Student: What surface of the target does the binder cover?

Tutor: The target is a DUF2059 domain-containing protein from unclassified Roseateles. The minibinder, two helices joined by a loop, lies across a mostly helical face with both hydrophobic and polar side chains. All structures and binding effects here come from prediction, not from laboratory measurement.

Student: Here are the sequences.

Target: MINKHTLAALALAACAGLANAQATPASAAAPTAAKKDLIAKLIAIQTGNAEGLAKTLVAAPLGPMGQEVRIAMQQVPVEKREAVGKAIDAEVKKFGDESVPLVKERIVKVAPEVIGKSLDEKFNEDELRQLVAWLESPLAKKFDAVSPEMGRALQERLLADMGPTLNTKLSTLRNNIVKHLGLTPPPQSAAPATANKPAAKK

Starting binder: SERERKRREAERILERVEDLEYSLFMTYVYVFPDDPNPFGLLYPMDESGSEESRKVKRIMREMMDQLFDIEEILEDYIARL

Backbone model:
């Protein structure tokens, strides 16, 4: 259920600012000590936000729980829902507080093998030197620090502008799925007032 | 069998719907990283934050509710095959 989401959470940060760099064919020779040092620096830069990566991975299993939580909360008396919800939030916080450090530790341990192999295969030493020099520059660090805020602002604006359109298209998708499954219209002898069940857990 | 083929096809579609739920959930967490109650799933959404942010949260909750409805329809269909 969440396997694809877990893989997506470990996606590498893009180096999109270096468009059109001509990659040298991968060398079969073992990397020099200098190349290994450059790769280690790039790995440290690429995993500099290990906490953010870990939080994303830890949050992934919480998505599927959403429908179950919504249904279960309907069973809770209205006057108790805020207190129960905050108790659940405290448990989710505890899960995160315990899990994020474990994932951060694992990211640091596996990143050399996963990221380092790709860097060694796809870049020569001179290209790695140029990347490190850029990524360690004050301007690159400033851009990196600002990029998450710009990304969030852009996505929030896009959702505000296009969200209603996407909701309409989702409604059409739902209706088409129902149609293809043969669930609409009801037969004349069907339960007329309805087969709608409460949103209870199946 | 025909029943098994229908089940596998519906299960593939369900998997894609679940992928969309995951993506929408991650988008919400990315855009609103300090919100302890994504989509208002744990308790009713409060009215804190800017008007623009509250509007986006409501839009996203509507999207998630539609995906949950589609998921329920598919799961019910699969259960009856």
């Amino acid at each position: 259920m969440i396997n694809k989401h877990t893989l997506a959470a470990l996606a590498l940060a893009a180096c999109a600012g270096l468009a059109n760099a001509q990659a040298t064919p991968a060398s079969a020779a073992a990397p020099t000590a200098a190349k290994k040092d450059l790769i280690a620096k790039l790995i440290a830069i690429q995993t500099g936000n290990a906490e953010g990566l870990a939080k994303t991975l830890v949050a992934a299993p919480l998505g599927p729980m959403g429908q179950e939580v919504r249904i279960a909360m309907q069973q809770v008396p209205v006057e108790k829902r805020e207190a129960v919800g905050k108790a659940i939030d405290a448990e989710v916080k505890k899960f995160g507080d315990e899990s994020v450090p474990l994932v951060k530790e694992r990211i640091v341990k596996v990143a050399p093998e996963v990221i380092g192999k790709s860097l060694d295969e796809k870049f020569n030493e001179d290209e790695l030197r140029q990347l490190v020099a850029w990524l360690e520059s004050p301007l690159a660090k400033k851009f990196d620090a600002v990029s998450p805020e710009m990304g969030r602002a852009l996505q929030e604006r896009l959702l505000a502008d296009m969200g209603p359109t996407l909701n309409t298209k989702l409604s059409t998708l739902r209706n088409n799925i129902v149609k293809h499954l043969g669930l609409t219209p009801p037969p004349q002898s069907a339960a007329p007032a309805t087969a709608n069940k409460p949103a209870a857990k199946k | 069998s025909e029943r098994e083929r229908k089940r596998r096809e519906a299960e593939r579609i369900l998997e894609r719907v679940e992928d969309l739920e995951y993506s929408l959930f991650m988008t919400y967490v990315y855009v609103f990283p300090d919100d302890p109650n994504p989509f208002g799933l744990l308790y009713p959404m409060d009215e804190s934050g800017s008007e623009e942010s509250r509007k986006v949260k409501r839009i996203m909750r509507e999207m998630m509710d539609q995906l949950f409805d589609i998921e329920e329809i598919l799961e019910d269909y699969i259960a009856r095959l």

The first trial makes the binder substitutions Met26→Ile, Ile59→Val and Asp65→Glu. Met26 touches target Ala59, Ile59 lies against Gly163 and Pro164, and Asp65 grazes Arg70. Is affinity likely to rise or fall?

Tutor: Probably neither, so the start remains the current lead. Val59 keeps the same partners, suggesting a smaller branched residue suffices. Ile26 meets target Thr56 instead, and Glu65 finds no lasting contact.

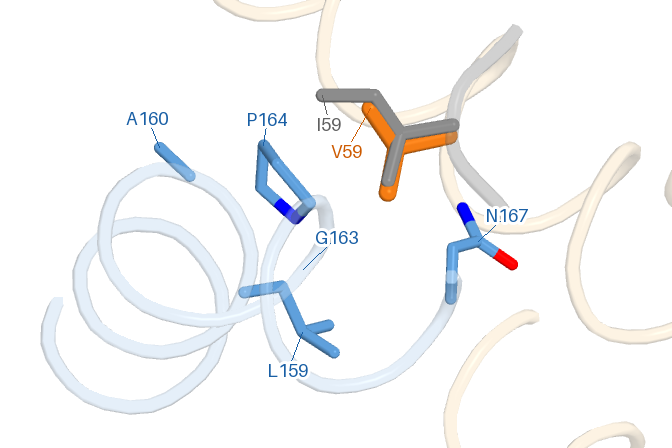
Ile59→Val near target Gly163, Pro164 and Asn167, with the old side chain gray, the new one orange and target residues blue. Dashes in these pictures mark polar contacts in a single prediction; the discussion ignores those that don't recur across predictions.

Student: Loop residue Leu42 rests on target Ile88 and Asp89. Does Leu42→Ile strengthen or weaken binding?

Tutor: Predicted binding stays about the same. Ile42 touches target Gly85 and Ile88, apparently trading one modest hydrophobic fit for another.

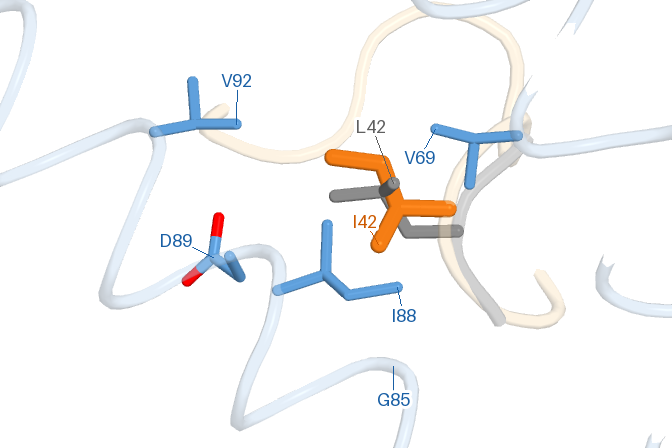
Leu42→Ile beside target Gly85, Ile88 and Asp89.

Student: Do Phe39→Leu, Leu42→Tyr and Lys55→Arg qualify as an improvement? Of these binder residues, only Leu42 has steady target contacts.

Tutor: They qualify: predicted binding rises, making this the current lead. Tyr42 packs against target Gly66, Val69, Ile88 and Val92 and hydrogen-bonds to the backbone of Leu62 and Gly66. Arg55 reaches the backbone of target Ala160, while Leu39 stays unengaged. Fuller packing and added hydrogen bonds could both help, but the credit is shared.

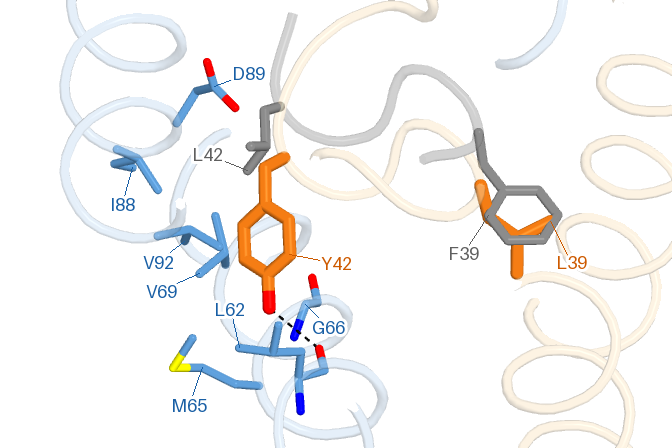
Leu42→Tyr and Phe39→Leu, with target Leu62, Gly66, Val69, Ile88 and Val92.

Student: Tyr42→Phe removes the hydroxyl from the ring in that pocket. Would you agree it binds better?

Tutor: No, it is predicted to be about equal. Phe42 loses the hydrogen bonds but packs on the same residues plus target Leu62 and Met65, so the hydroxyl seems dispensable.

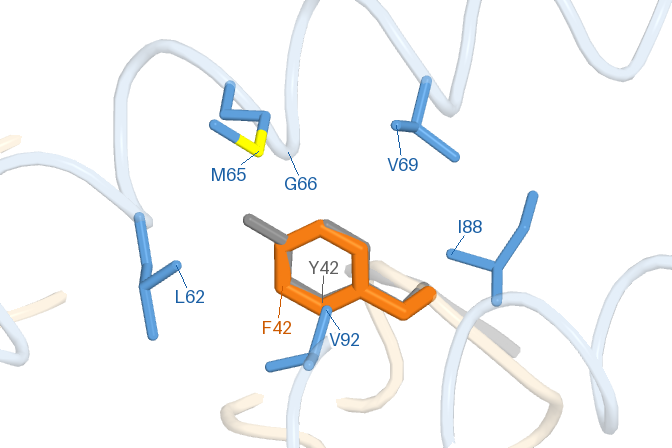
Tyr42→Phe among target Leu62, Met65, Val69, Ile88 and Val92.

Student: Consider Tyr22→Asn with Tyr42→Leu. Tyr22 touches target His5, and Tyr42 occupies the pocket. Is binding raised, lowered or preserved?

Tutor: Preserved, in the prediction. Asn22 only brushes target Pro64, and Leu42 keeps just Val69 and Ile88. The thinner contacts don't explain the tie.

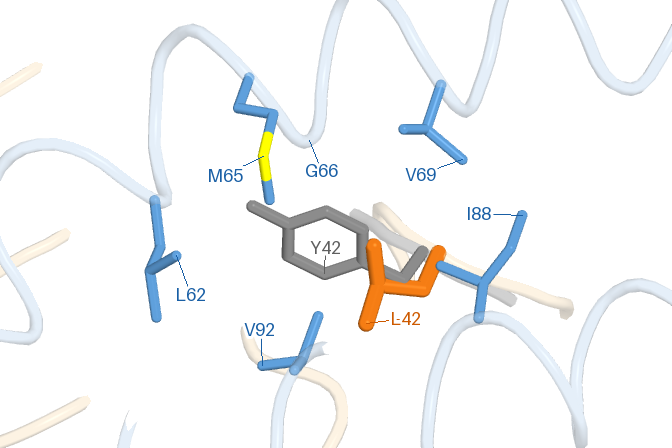
Tyr42→Leu near target Val69 and Ile88.

Student: Is Tyr22→Leu alone, replacing the ring against target His5, likely to gain or lose affinity?

Tutor: Affinity probably holds. Leu22 touches target Ile2, Asn3 and Ala60, perhaps exchanging one loose contact near the N-terminus for others.

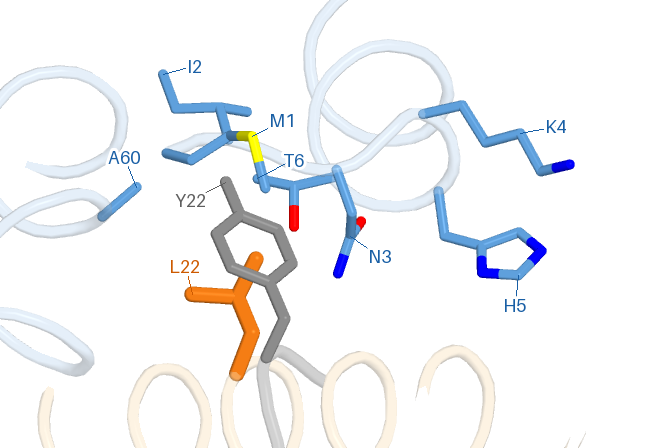
Tyr22→Leu near target Ile2, Asn3, His5 and Ala60.

Student: Binder Thr27 just skims target Gln155 and Leu159. Does Thr27→Ser strengthen or weaken binding?

Tutor: Neither, as predicted. Ser27 hydrogen-bonds to target Gln155, but such a bond may do little more than replace one to water.

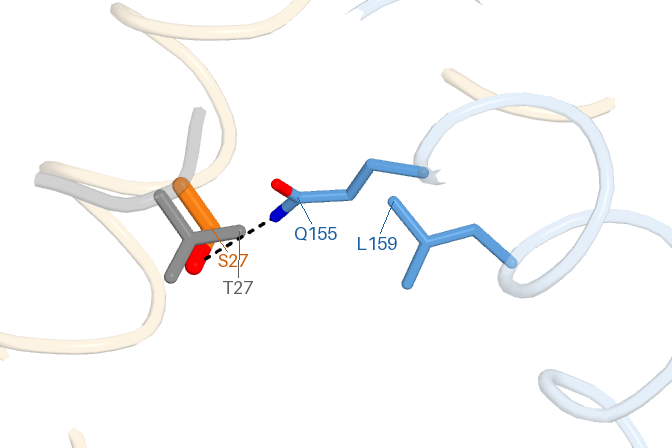
Thr27→Ser beside target Gln155 and Leu159.

Student: Does Tyr22→Gln count as an improvement? Again, the tyrosine lies on target His5.

Tutor: It does: predicted binding goes up, and it becomes the current lead. Gln22 hydrogen-bonds to the backbone of target Ala60. Glutamine plausibly has the reach that asparagine lacks and the polar tip that leucine lacks, though two hydrogen bonds elsewhere disappear.

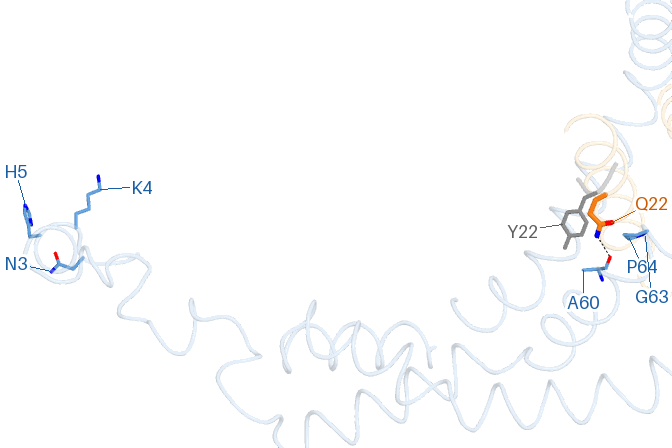
Tyr22→Gln near target His5, Ala60 and Pro64.

Student: Binder Ser53 and Glu71 hydrogen-bond to target Glu156 and Gln67 respectively, and Ile73 packs against Arg174, Val178 and Pro186. Suppose I claim Ser53→Tyr, Glu71→Asn and Ile73→Ala give a better binder.

Tutor: I disagree; it is predicted to bind worse. Both hydrogen bonds vanish, Ala73 hardly reaches the target, and the binder shifts. Lost polar contacts and lost hydrophobic bulk could each contribute.

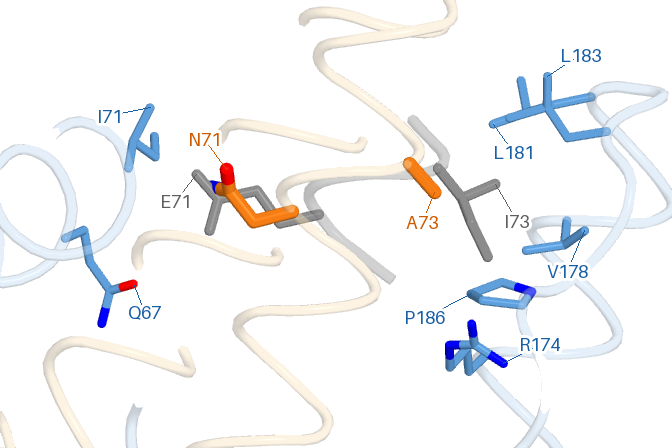
Ile73→Ala and Glu71→Asn, with target Gln67, Arg174, Val178 and Pro186.

Student: Consider Tyr30→Gln, Gln66→Leu and Ile73→His. Tyr30 covers target Gly151, Arg152 and Gln155, Gln66 hydrogen-bonds to Asn167 and Ser171, and Ile73 sits as before. What happens to binding?

Tutor: The prediction lowers it. Gln30 makes only glancing contact, Leu66 packs but cannot hydrogen-bond through its side chain, and His73 touches target Val178, Leu183 and Pro186 but not Arg174. Any of these might be responsible.

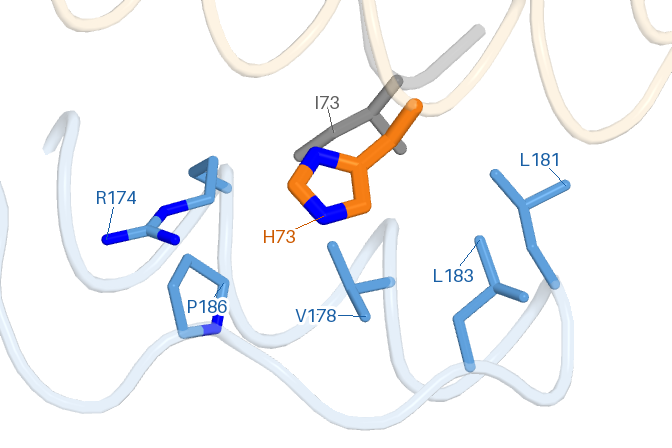
Ile73→His near target Arg174, Val178, Leu183 and Pro186.

Student: Binder Phe25 lies on target Leu62 and Gly63, Asn37 grazes Asp89, and Met60 touches Leu159. Are Phe25→Asp, Asn37→Tyr and Met60→Arg likely to gain or lose affinity?

Tutor: Likely to lose a great deal. Asp25 keeps only target Gly63, Tyr37 packs on Asp89, Arg60 has no steady partner, and the binder moves. Placing charges against two leucines is a plausible cause, since they give up water for no polar partner.

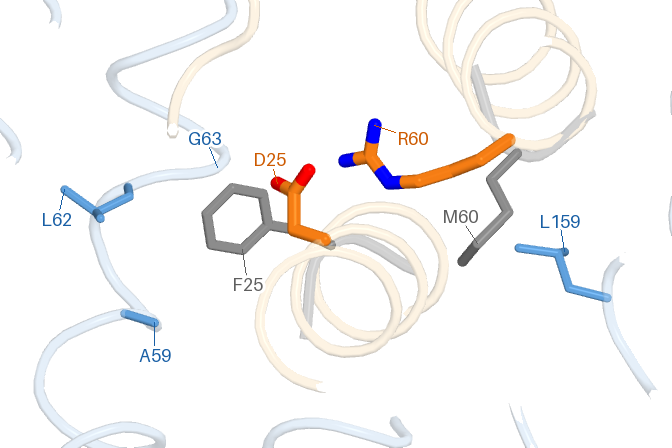
Phe25→Asp and Met60→Arg, with target Leu62, Gly63 and Leu159.

Student: Binder Ile59 rests on target Gly163 and Pro164. Does Ile59→Glu strengthen or weaken binding?

Tutor: Predicted binding hardly changes. Glu59 keeps that packing and adds a hydrogen bond to target Asn167, while binder Glu62 loses its own. One partner may simply replace another.

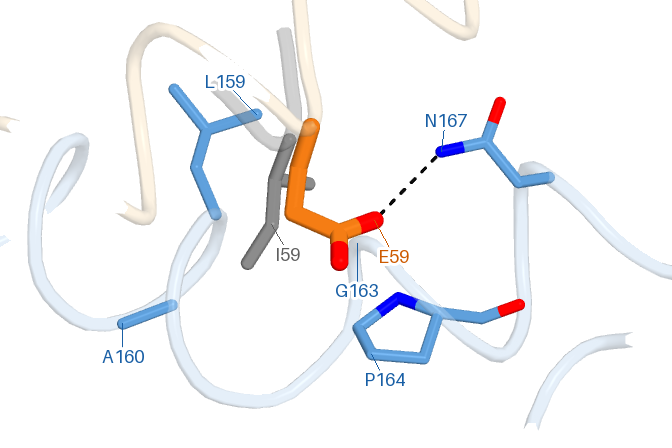
Ile59→Glu beside target Gly163, Pro164 and Asn167.

Student: In the current lead, Glu62 still bonds to target Asn167. Does Glu62→Gln make the cut as an improvement?

Tutor: No, predicted binding is flat. Gln62 only brushes Asn167, so that hydrogen bond seems to matter little.

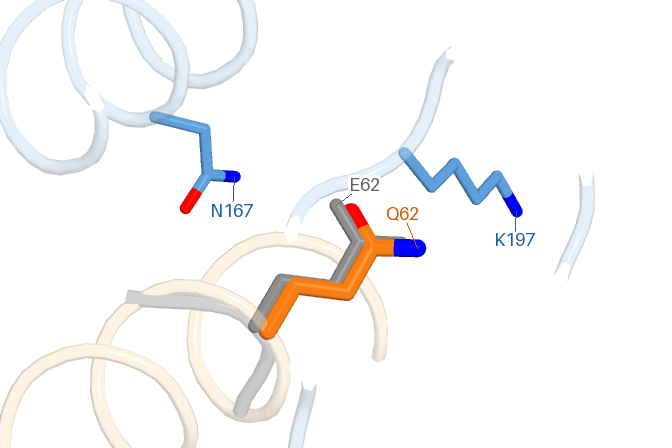
Glu62→Gln near target Asn167 and Lys197.

Student: Binder Phe25 touches target Leu62 and Gly63, and Tyr43 touches Gly85 and Asp89. Would you agree that Phe25→Ile with Tyr43→Gly binds better?

Tutor: Agreed, it is predicted to, and it becomes the current lead. Ile25 spans target Ala59, Ala60, Leu62 and Gly63, while Gly43 makes no lasting contact. Binder Glu18 and Glu21 now meet target Pro64, although Gln22 loses its hydrogen bond. The smaller isoleucine may let the helices settle together, or glycine may relax the loop; the two aren't separated.

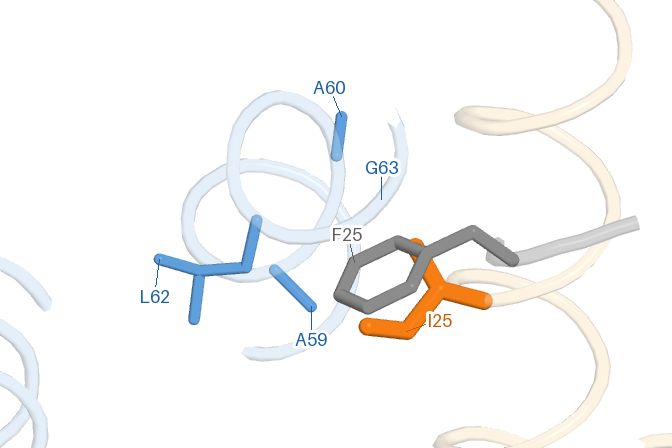
Phe25→Ile against target Ala59, Ala60, Leu62 and Gly63.

Student: Consider Gln22→His, Tyr42→Arg and Gln66→Leu. Gln22 now packs on target Ala60 and Pro64, Tyr42 fills its pocket, and Gln66 bonds to Asn167 and Ser171. Is binding raised, lowered or preserved?

Tutor: Lowered sharply, in the prediction. Arg42 leaves the pocket for a salt bridge with target Asp89, His22 scarcely meets Pro64, Leu66 loses the hydrogen bonds, and the binder shifts. The salt bridge seems poor compensation for an empty hydrophobic pocket, though all three substitutions may contribute.

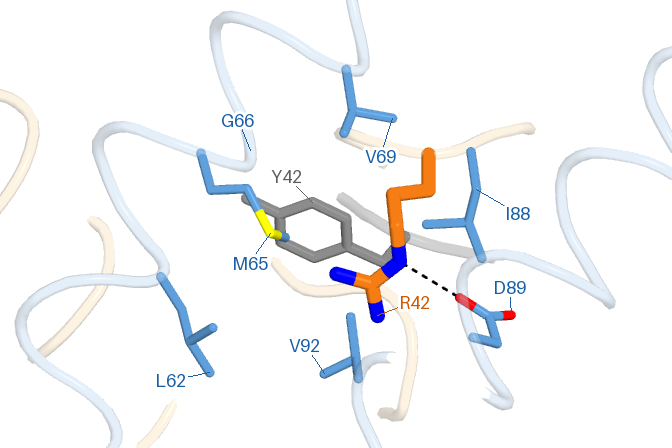
Tyr42→Arg with target Leu62, Val69, Ile88, Asp89 and Val92.

Student: Binder Glu15 has no steady contact, and Tyr42 is in its pocket. Are Glu15→Asn and Tyr42→Leu likely to gain or lose affinity?

Tutor: Likely to lose it. Asn15 stays unengaged, and Leu42 keeps the packing partners, with a backbone bond to target Asp89 replacing the tyrosine's hydrogen bonds. Binder Glu18 and Glu21 lose target Pro64, which may matter. Leucine was tolerated earlier, so its cost, if any, seems to depend on context.

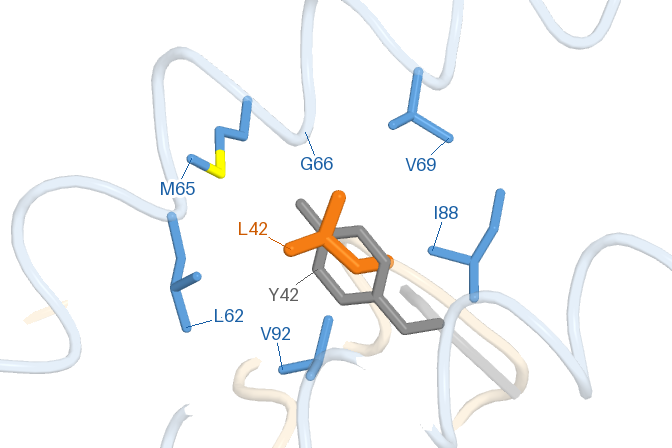
Tyr42→Leu among target Leu62, Met65, Val69, Ile88 and Val92.

Student: Do Glu15→Asn, Glu47→Leu and Tyr77→Phe strengthen or weaken binding? Neither glutamate steadily touches the target, and Tyr77 lies on target Leu181 and Leu183.

Tutor: Neither; predicted binding is about the same. Asn15 and Leu47 stay unengaged, and Phe77 keeps Leu181. This hints that position 42 lay behind the preceding loss, without isolating it.

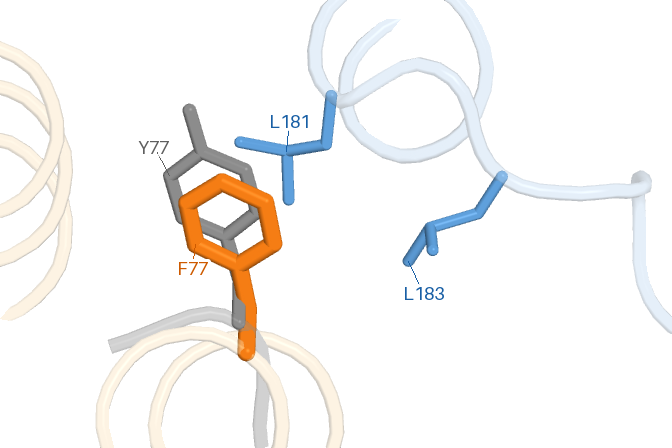
Tyr77→Phe beside target Leu181 and Leu183.

Student: Which design is best overall?

Tutor: The one carrying Tyr22→Gln, Phe25→Ile, Phe39→Leu, Leu42→Tyr, Tyr43→Gly and Lys55→Arg. It is predicted to bind far better than the start, with a confidently modelled interface.

Final binder: SERERKRREAERILERVEDLEQSLIMTYVYVFPDDPNPLGLYGPMDESGSEESRRVKRIMREMMDQLFDIEEILEDYIARL

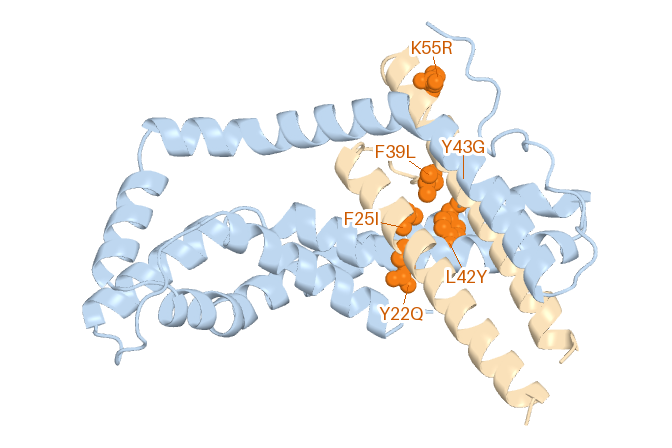
The final complex, with the target pale blue, the binder pale orange and side chains that differ from the start as orange spheres.

Student: So what does this target want from a binder?

Tutor: The predictions favor an aromatic ring, tyrosine or phenylalanine, at binder position 42, in the pocket lined by target Leu62, Met65, Val69, Ile88 and Val92. Along the target helix from Ala59 to Pro64, they favor glutamine at binder position 22 and a compact hydrophobic residue at 25, isoleucine having arrived together with Gly43. Binder Arg55 adds a bond to the backbone of target Ala160.

They also favor keeping binder Tyr30 and Met60 for packing, Ile73 against target Val178, and Ser53 and Gln66 for hydrogen bonds, though each was changed only alongside other residues. Binder positions 27, 59 and 62 tolerate the substitutions tried. The main thing to avoid appears to be charge at binder positions 25, 42 and 60, which face hydrophobic surface and were charged in the variants with the largest predicted losses.